# A nanobody against a Rhodocyclales response regulator

The nanobody covers one face of a helix, along with neighbouring loops, on a response regulator from Rhodocyclales. The face has a hydrophobic middle flanked by serines and arginines.

Target sequence: MPSPATILLVDDSRASRMLCASVMRSQRPDLNLLEAGNGEAALEILSTARPDLAVLDMNMPGISGLELAEKIRVSHPDITLALLTANVQEAIQRRAAGLGVRFFRKPIGEAVISDILQLLD

Starting nanobody: QVQLVESGGGLVQPGGSLRLSCAASGFTSDNVIFAWFRQAPGKEREGVSWLVLALNVPTYVDSVKDRFTISRHNANNTVYLQMNMLKPEDTAIYYCAAFVYDAYGSSPGDEEYWGQGTQVTVSS

This is the structural model for those sequences.
Amino acid sequence: MPSPATILLVDDSRASRMLCASVMRSQRPDLNLLEAGNGEAALEILSTARPDLAVLDMNMPGISGLELAEKIRVSHPDITLALLTANVQEAIQRRAAGLGVRFFRKPIGEAVISDILQLLD
Amino acid sequence: QVQLVESGGGLVQPGGSLRLSCAASGFTSDNVIFAWFRQAPGKEREGVSWLVLALNVPTYVDSVKDRFTISRHNANNTVYLQMNMLKPEDTAIYYCAAFVYDAYGSSPGDEEYWGQGTQVTVSS
Repeated sequence: MPSPATILLVDDSRASRMLCASVMRSQRPDLNLLEAGNGEAALEILSTARPDLAVLDMNMPGISGLELAEKIRVSHPDITLALLTANVQEAIQRRAAGLGVRFFRKPIGEAVISDILQLLD
Repeated sequence: QVQLVESGGGLVQPGGSLRLSCAASGFTSDNVIFAWFRQAPGKEREGVSWLVLALNVPTYVDSVKDRFTISRHNANNTVYLQMNMLKPEDTAIYYCAAFVYDAYGSSPGDEEYWGQGTQVTVSS
């Protein structure tokens, strides 16, 4: 049952989401992309959709990317989670690892996006 | 000083074509996304097409794919939206926008610039 993979992008920066989407579609043109500007919008999307991968920014107003990841692990334990952040503190990396969240570093570019997309394989 | 000035809107019959232009000046970095958004009556403003300048990568929403083409001419700092096979549902105010981003992803570092909008009306 191969359908196009669905990715949820969660980042409060419109530019970051547009950049991610552009690079992702240039590498895999058939992706289905869902977008949220904050954690609450992301959870609303997840109430009706089941993406294969969620890519979360760490620093957002309201709940952080890690707080969102904790909530997703409760409600949707099967979704693959990636944290994409400029923040490389070891404490954040350890928390992500404890939640089974793959950690990726900004800047957003072709190489990091390629690595993220490999999580779908 | 960043400025975005749109032109090229107008009235056209279904199946017709228009080219929108956006004179984009005052940018000091290639970390810019140039975009066209549109807002139809009673609807929220939505992205239509955008170009990541540093990567020269265009993106289109599904409803305009294969009908619209975004491009940029560096010599005159102008972004274009070529719109072909226009439909009544393409009727909207079209906005040129530019999003300057921090390559390291800091949200407070992002800047958004918007033009004044140009009306496109597709009517028989």

Structures and binding changes alike come from computer prediction, and nothing here is measured. Numbering is sequential along each chain, without an antibody scheme. Each round mutates the incumbent, the best design so far, and every mutated residue belongs to the binder.

## CDR3 along the helix and loops

Round 1. Phe99 packs on target Arg14 and Met18. Is the Phe99→Met variant predicted to be the better binder?

Result: Yes, predicted better, and it becomes the incumbent. Met99 only grazes target Arg14, Ala15 and Met18, while the backbone of binder Tyr60 gains a hydrogen bond to target Arg25. A flexible side chain may let the binder settle more comfortably than a rigid ring does.

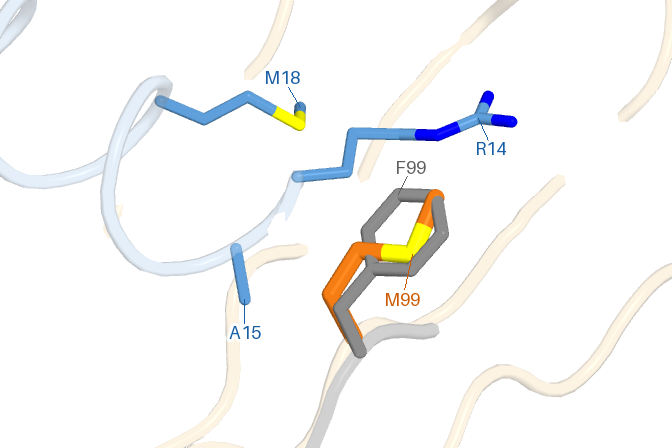
Phe99→Met beside target Arg14, Ala15 and Met18, with the old side chain gray, the new one orange and target residues blue. In every panel, a dashed line is a polar contact in that particular model; some don't hold up in repeat predictions, and the text doesn't count them.

Round 2. Ala103 brushes target Pro107 and Ile108, and Tyr104 packs on that proline. After Ala103→Met and Tyr104→Arg, does predicted binding go down?

Result: No, it stays about level, and the incumbent remains. Met103 is as loosely engaged as the alanine, and Arg104 merely skims target Ala86 and Lys106. The ring's packing appears dispensable.

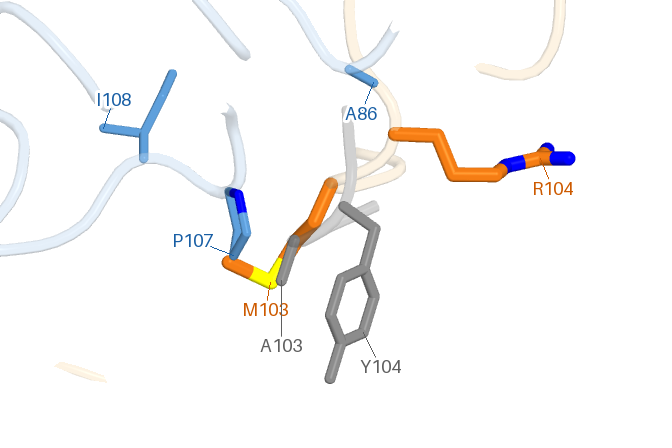
Ala103→Met and Tyr104→Arg near target Ala86, Pro107 and Ile108.

Round 3. Tyr101 rests on target Ala15 and Leu19. Should we worry about Tyr101→Asn?

Result: Yes, binding is predicted to worsen. Asn101 hardly reaches target Ala15, Ser16 and Leu19. A short polar amide is probably a poor cover for this hydrophobic patch.

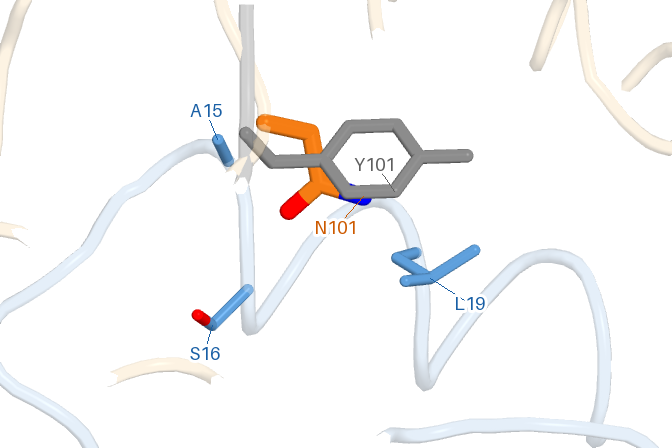
Tyr101→Asn beside target Ala15, Ser16 and Leu19.

Round 4. Tyr104 lies against target Pro107. Is Tyr104→Phe a predicted gain, a loss or neutral?

Result: Neutral, so it is not kept. Phe104 packs on the same proline, suggesting that the hydroxyl adds little.

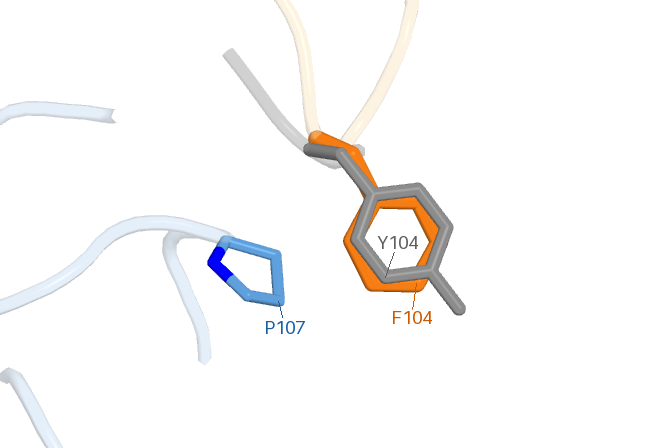
Tyr104→Phe beside target Pro107.

## CDR1 and CDR2 on the helix face

Round 5. Ile33 packs on target Ala15, Met18 and Leu19, and Thr59 hydrogen-bonds to target Ser22. Do Ile33→Leu and Thr59→Asn make a better predicted binder?

Result: No, predicted far worse. Asn59 still bonds to Ser22, but Leu33 lets go of Leu19. Binder Val57 loses its packing on Ser22 and the Tyr60 bond disappears, although new contacts form at binder Leu55, Met99 and Ala103. Both original residues branch close to the backbone, a shape this site may prefer, but their effects cannot be separated.

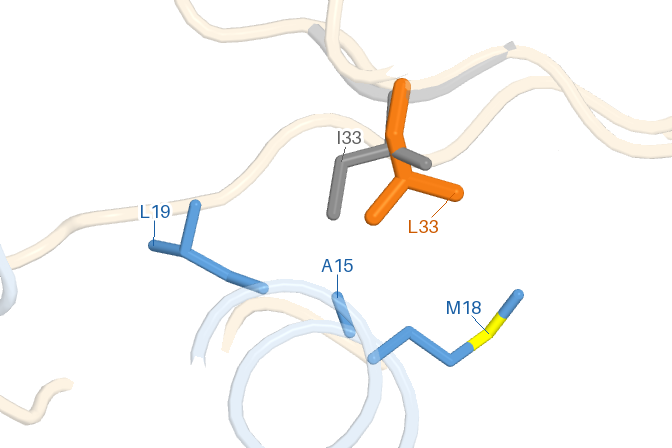
Ile33→Leu beside target Ala15, Met18 and Leu19.

Round 6. Ile33 again starts on target Ala15, Met18 and Leu19, and Thr59 on target Ser22. Does predicted binding fall after Ile33→Met and Thr59→Ser?

Result: Yes, it falls sharply. Met33 and Ser59 keep the same partners, and binder Met99 and Ala103 even gain contacts. The contacts do not explain the drop, though both branched side chains are again gone.

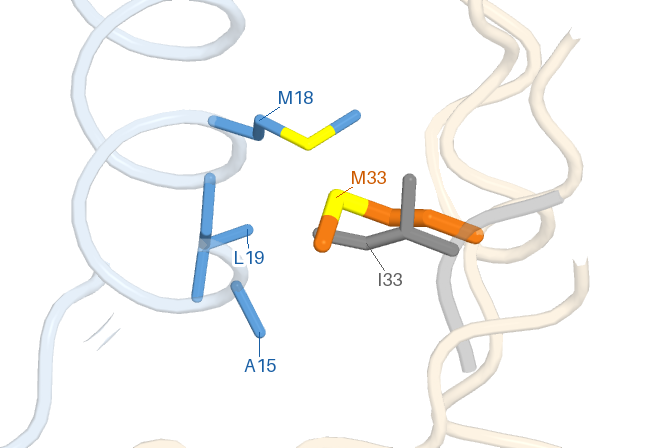
Ile33→Met beside target Ala15, Met18 and Leu19.

Round 7. Val57 packs on target Ser22, the serine to which Thr59 hydrogen-bonds. Is there reason to fear Val57→Leu with Thr59→Ile?

Result: Yes, binding is predicted to be much worse. No reliable arrangement of the complex emerges, so new contacts cannot be read. Isoleucine lacks the hydroxyl that bonded to Ser22, a plausible cost, but Leu57 may also contribute.

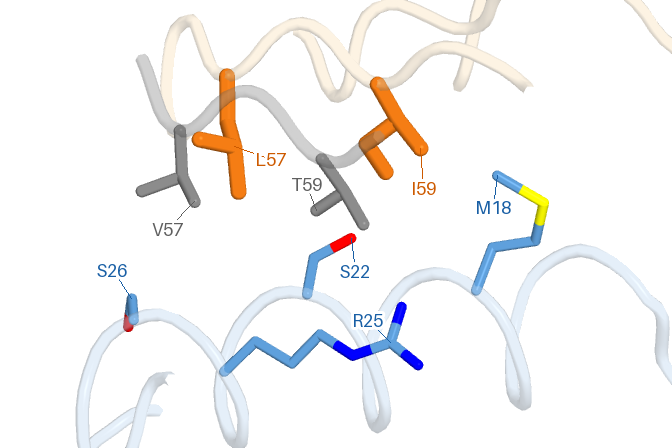
Val57→Leu and Thr59→Ile near target Met18, Ser22, Arg25 and Ser26.

## The flanks and middle of CDR3

Round 8. Tyr101 covers target Ala15 and Leu19, and Glu112 forms a salt bridge with target Arg14. How should we label Tyr101→Leu with Glu112→Arg: predicted gain, loss or neutral?

Result: A large loss, with the binder's placement left uncertain. The charge reversal would set arginine against arginine, which could well repel, but the ring at 101 is removed at the same time.

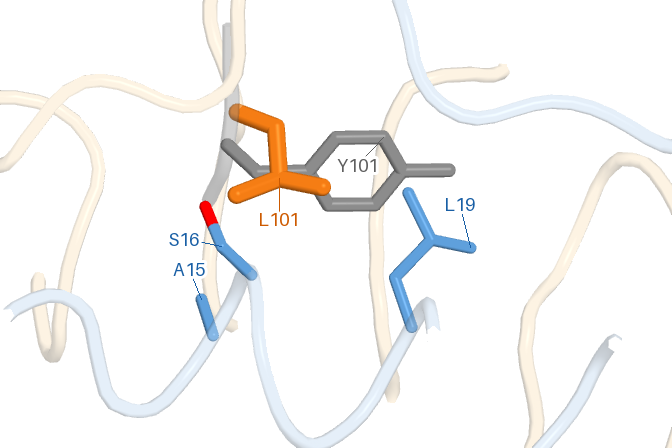
Tyr101→Leu beside target Ala15, Ser16 and Leu19.

Round 9. Tyr104 packs on target Pro107, while Pro108 has no lasting target contact. Is the variant with Tyr104→Thr and Pro108→Asn predicted to bind better?

Result: Yes, predicted better, and both mutations enter the incumbent. Thr104 lightly touches target Ala86, Lys106 and Pro107, Asn108 stays clear, and binder Met99 now packs on target Met18. The loop may sit more easily, though neither mutation can be credited alone.

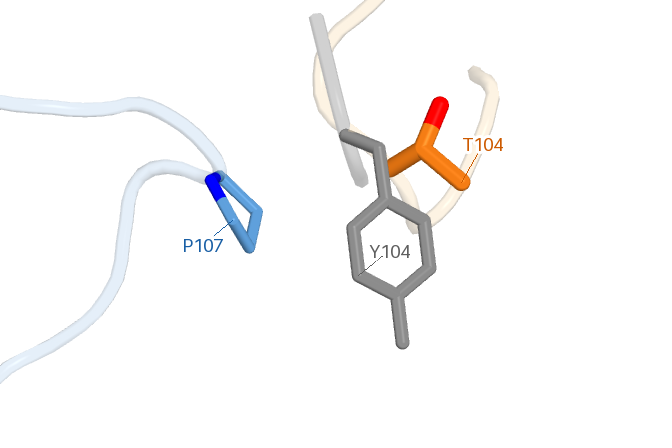
Tyr104→Thr beside target Pro107.

## CDR2 and CDR3 around the rim

Round 10. Leu55 makes only faint contact with target Leu19 and Val23. Does Leu55→Ser lower predicted binding?

Result: Yes, by a wide margin. Ser55 holds no steady contact, and the binder docks differently. The leucine may support the shape of CDR2 or shelter the hydrophobic patch, roles that its light contact would understate.

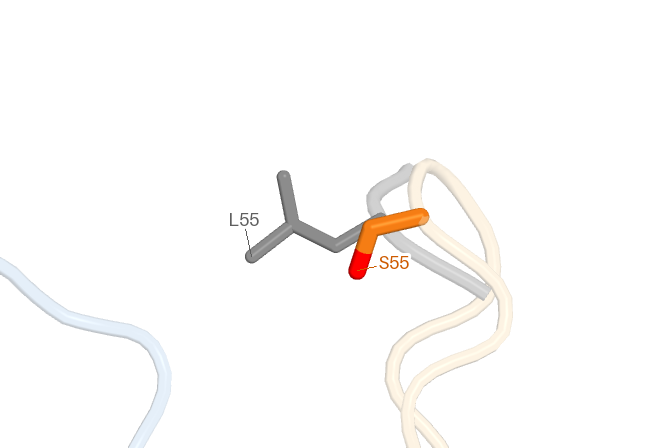
Leu55→Ser, with the old binder laid onto the new pose and no target residue close enough to draw.

Round 11. Ala103 skims target Pro107, and Gly105 skims target Ala86, Lys106 and Pro107. Should Ala103→Leu with Gly105→Asp concern us?

Result: Yes, predicted binding weakens. Leu103 packs on Pro107 and binder Ser106 gains a hydrogen bond to target Lys106, yet Asp105 loses touch with the target. An acid may suit this spot poorly, though the pair leaves the cause open.

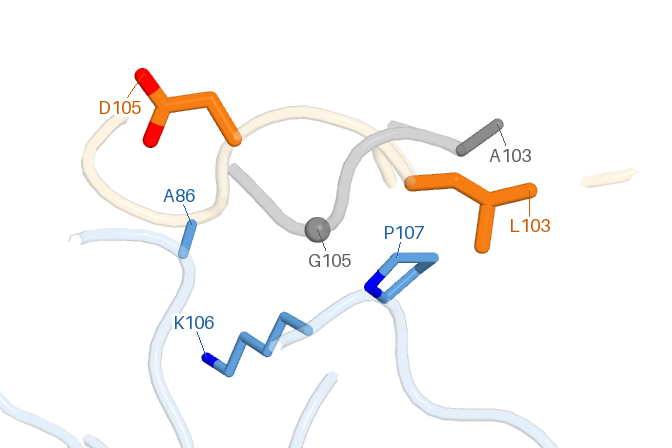
Ala103→Leu and Gly105→Asp near target Ala86, Lys106 and Pro107.

Round 12. Val52 packs on target Leu19, and Ser107 grazes target Ser13. Do Val52→Pro and Ser107→Asn count as a predicted gain, a loss or neutral?

Result: Neutral, and neither is kept. Pro52 packs on target Leu19 and Ser22, while Asn107 hydrogen-bonds to target Asp12 and packs on Ser13. Binder Tyr101 gains target Ala15, but binder Val57 slips off Ser22, so the changes may offset one another.

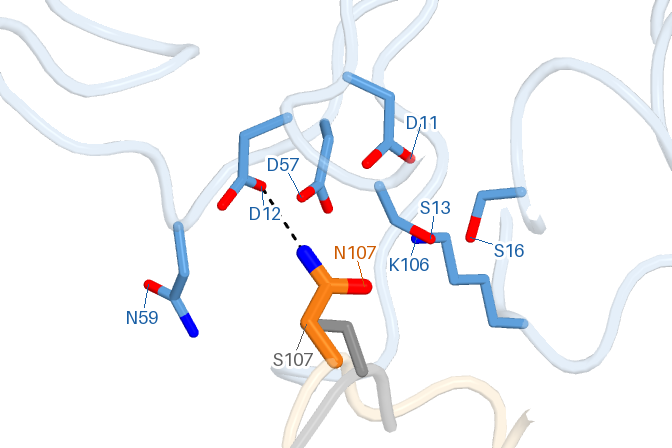
Ser107→Asn among target residues including Asp12, Ser13 and Ser16.

Round 13. Thr59 bonds to and packs on target Ser22, and Tyr101 packs on target Leu19. Are Thr59→Arg and Tyr101→Trp predicted to improve on the incumbent?

Result: No, predicted far worse. Arg59 bonds to the Ser22 backbone and packs on target Arg25, and Trp101 stays on Leu19. Binder Asp110 and Glu112 add contacts, but binder Ile33 loses target Ala15, Val57 loses Ser22, and Trp50 loses its bond to the target Met18 backbone. The larger side chains may pry the central interface apart.

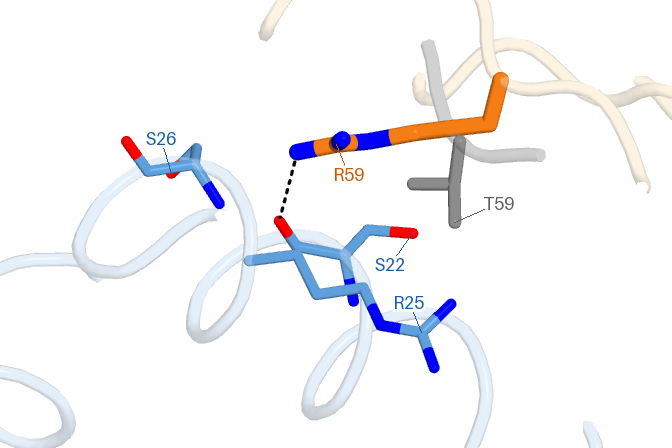
Thr59→Arg beside target Ser22, Arg25 and Ser26.

Round 14. Ser106 just reaches target Ala86. After Ser106→Lys, is binding expected to drop?

Result: No, it holds roughly steady, and the incumbent stands. The lysine touches Ala86 just as lightly, so its charge probably finds no partner.

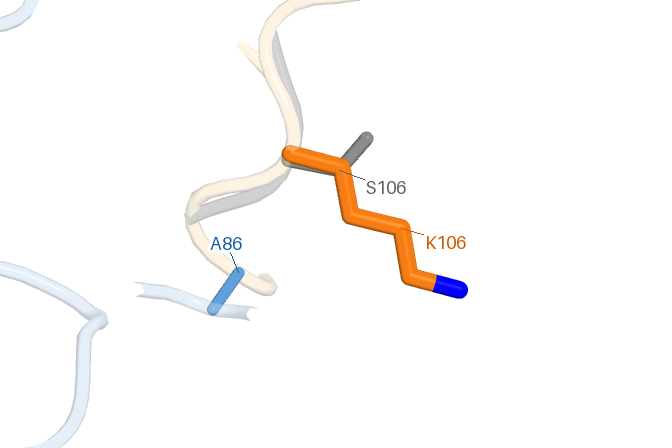
Ser106→Lys near target Ala86.

Round 15. Gly105 brushes target Ala86, Lys106 and Pro107. Might Gly105→His spoil binding?

Result: No, it seems to leave predicted binding alone, and it is not adopted. His105 hydrogen-bonds through its backbone to target Ser16 and Lys106, packs on target Leu19, Pro107 and Ile108, and bonds to the Ile108 backbone. Binder Tyr101 also gains target Ala15. Why all this brings no benefit is unclear.

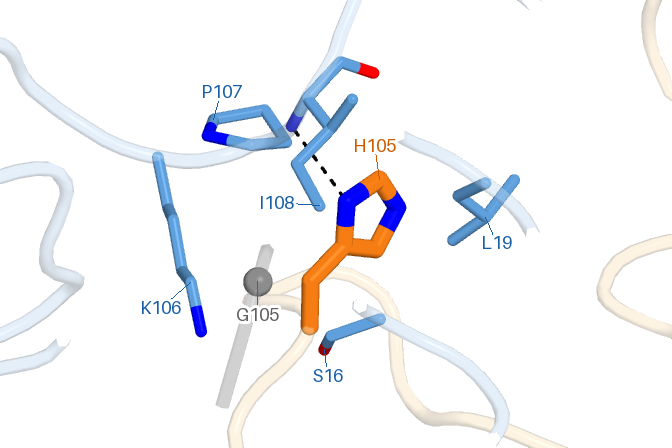
Gly105→His among target Ser16, Leu19, Lys106, Pro107 and Ile108.

Round 16. Ala35 lightly touches target Met18, and Val52 packs on target Leu19. Which predicted label fits Ala35→Pro with Val52→Trp: gain, loss or neutral?

Result: Loss, and a large one. The binder adopts another pose, with Pro35 on Leu19 and Trp52 on target Pro107. Tryptophan may be too bulky for a site that accepts valine or proline, or Pro35 may distort the binder's backbone.

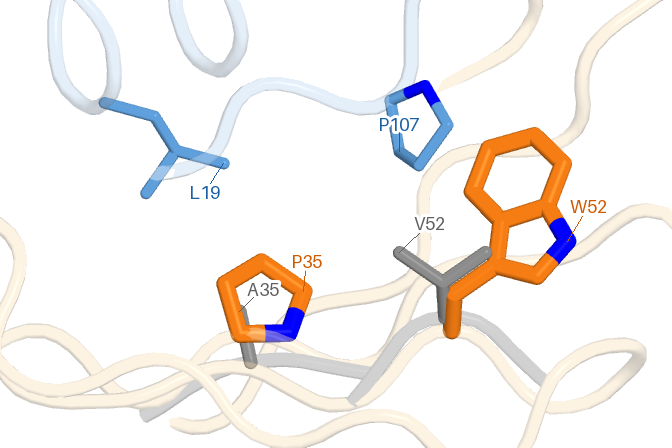
Ala35→Pro and Val52→Trp with target Leu19 and Pro107, the old binder laid onto the new pose.

Round 17. Val57 packs on target Ser22, and Pro58 makes no regular target contact. Do Val57→Ile and Pro58→Arg give the better predicted binder?

Result: Yes, predicted better, and this becomes the incumbent. Ile57 spreads across target Ser22, Val23 and Ser26, while Arg58 stays unengaged. Isoleucine keeps valine's branching and reaches farther, a plausible advantage, though replacing the proline could also matter.

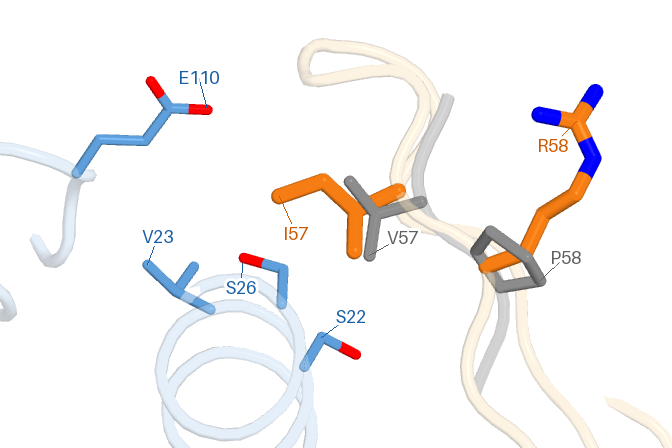
Val57→Ile and Pro58→Arg near target Ser22, Val23, Ser26 and Glu110.

Round 18. Ser107 grazes target Ser13, to which Asp110 hydrogen-bonds. Does predicted binding decline after Ser107→Arg and Asp110→Thr?

Result: Yes, it declines. Arg107 forms a salt bridge with target Asp12 and bonds to the backbone of target Asn59, but Thr110 has no stable contact. The new interactions may not repay the lost bond to Ser13.

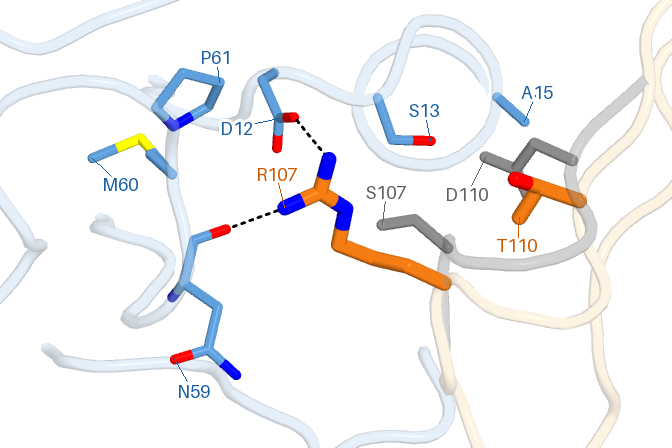
Ser107→Arg and Asp110→Thr near target residues including Asp12, Ser13 and Asn59.

## The whole interface

The best design comes from round 17 and carries Val57→Ile, Pro58→Arg, Phe99→Met, Tyr104→Thr and Pro108→Asn. It is predicted to bind far better than the start, with a confidently modelled interface.

Final nanobody: QVQLVESGGGLVQPGGSLRLSCAASGFTSDNVIFAWFRQAPGKEREGVSWLVLALNIRTYVDSVKDRFTISRHNANNTVYLQMNMLKPEDTAIYYCAAMVYDATGSSNGDEEYWGQGTQVTVSS

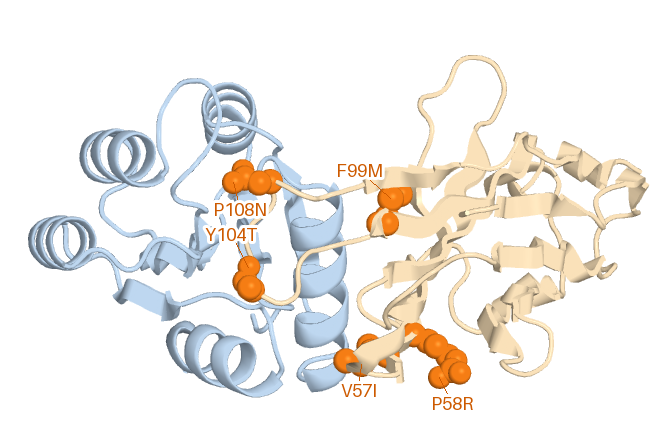
The final complex, with the target pale blue, the binder pale orange and side chains that differ from the start as orange spheres.

The predictions favor close hydrophobic cover over target Ala15, Met18 and Leu19. The binder supplies it with branched Ile33, compact Val52, flexible Met99 and aromatic Tyr101, plus Phe37 and Trp50, which are never varied. Farther along the helix, they favor Ile57 over target Ser22, Val23 and Ser26, with hydrophobic Leu55 retained nearby.

Polar contacts frame this patch. Binder Trp50 and Thr59 hydrogen-bond to target Ser22, and binder Asp110 to target Ser13. Binder Glu112 and Asp62 form salt bridges with target Arg14 and Arg25, respectively. Every variant replacing Thr59, Asp110 or Glu112 fares worse, though always with another mutation present.

The predictions argue against a small polar residue at binder position 55 or 101 and, less certainly, against great bulk at 52 or 59 and a positive charge facing target Arg14. Binder positions 103 to 107 tolerate several substitutions, but extra contacts there bring no predicted gain. The models favor preserving the fit along the helix.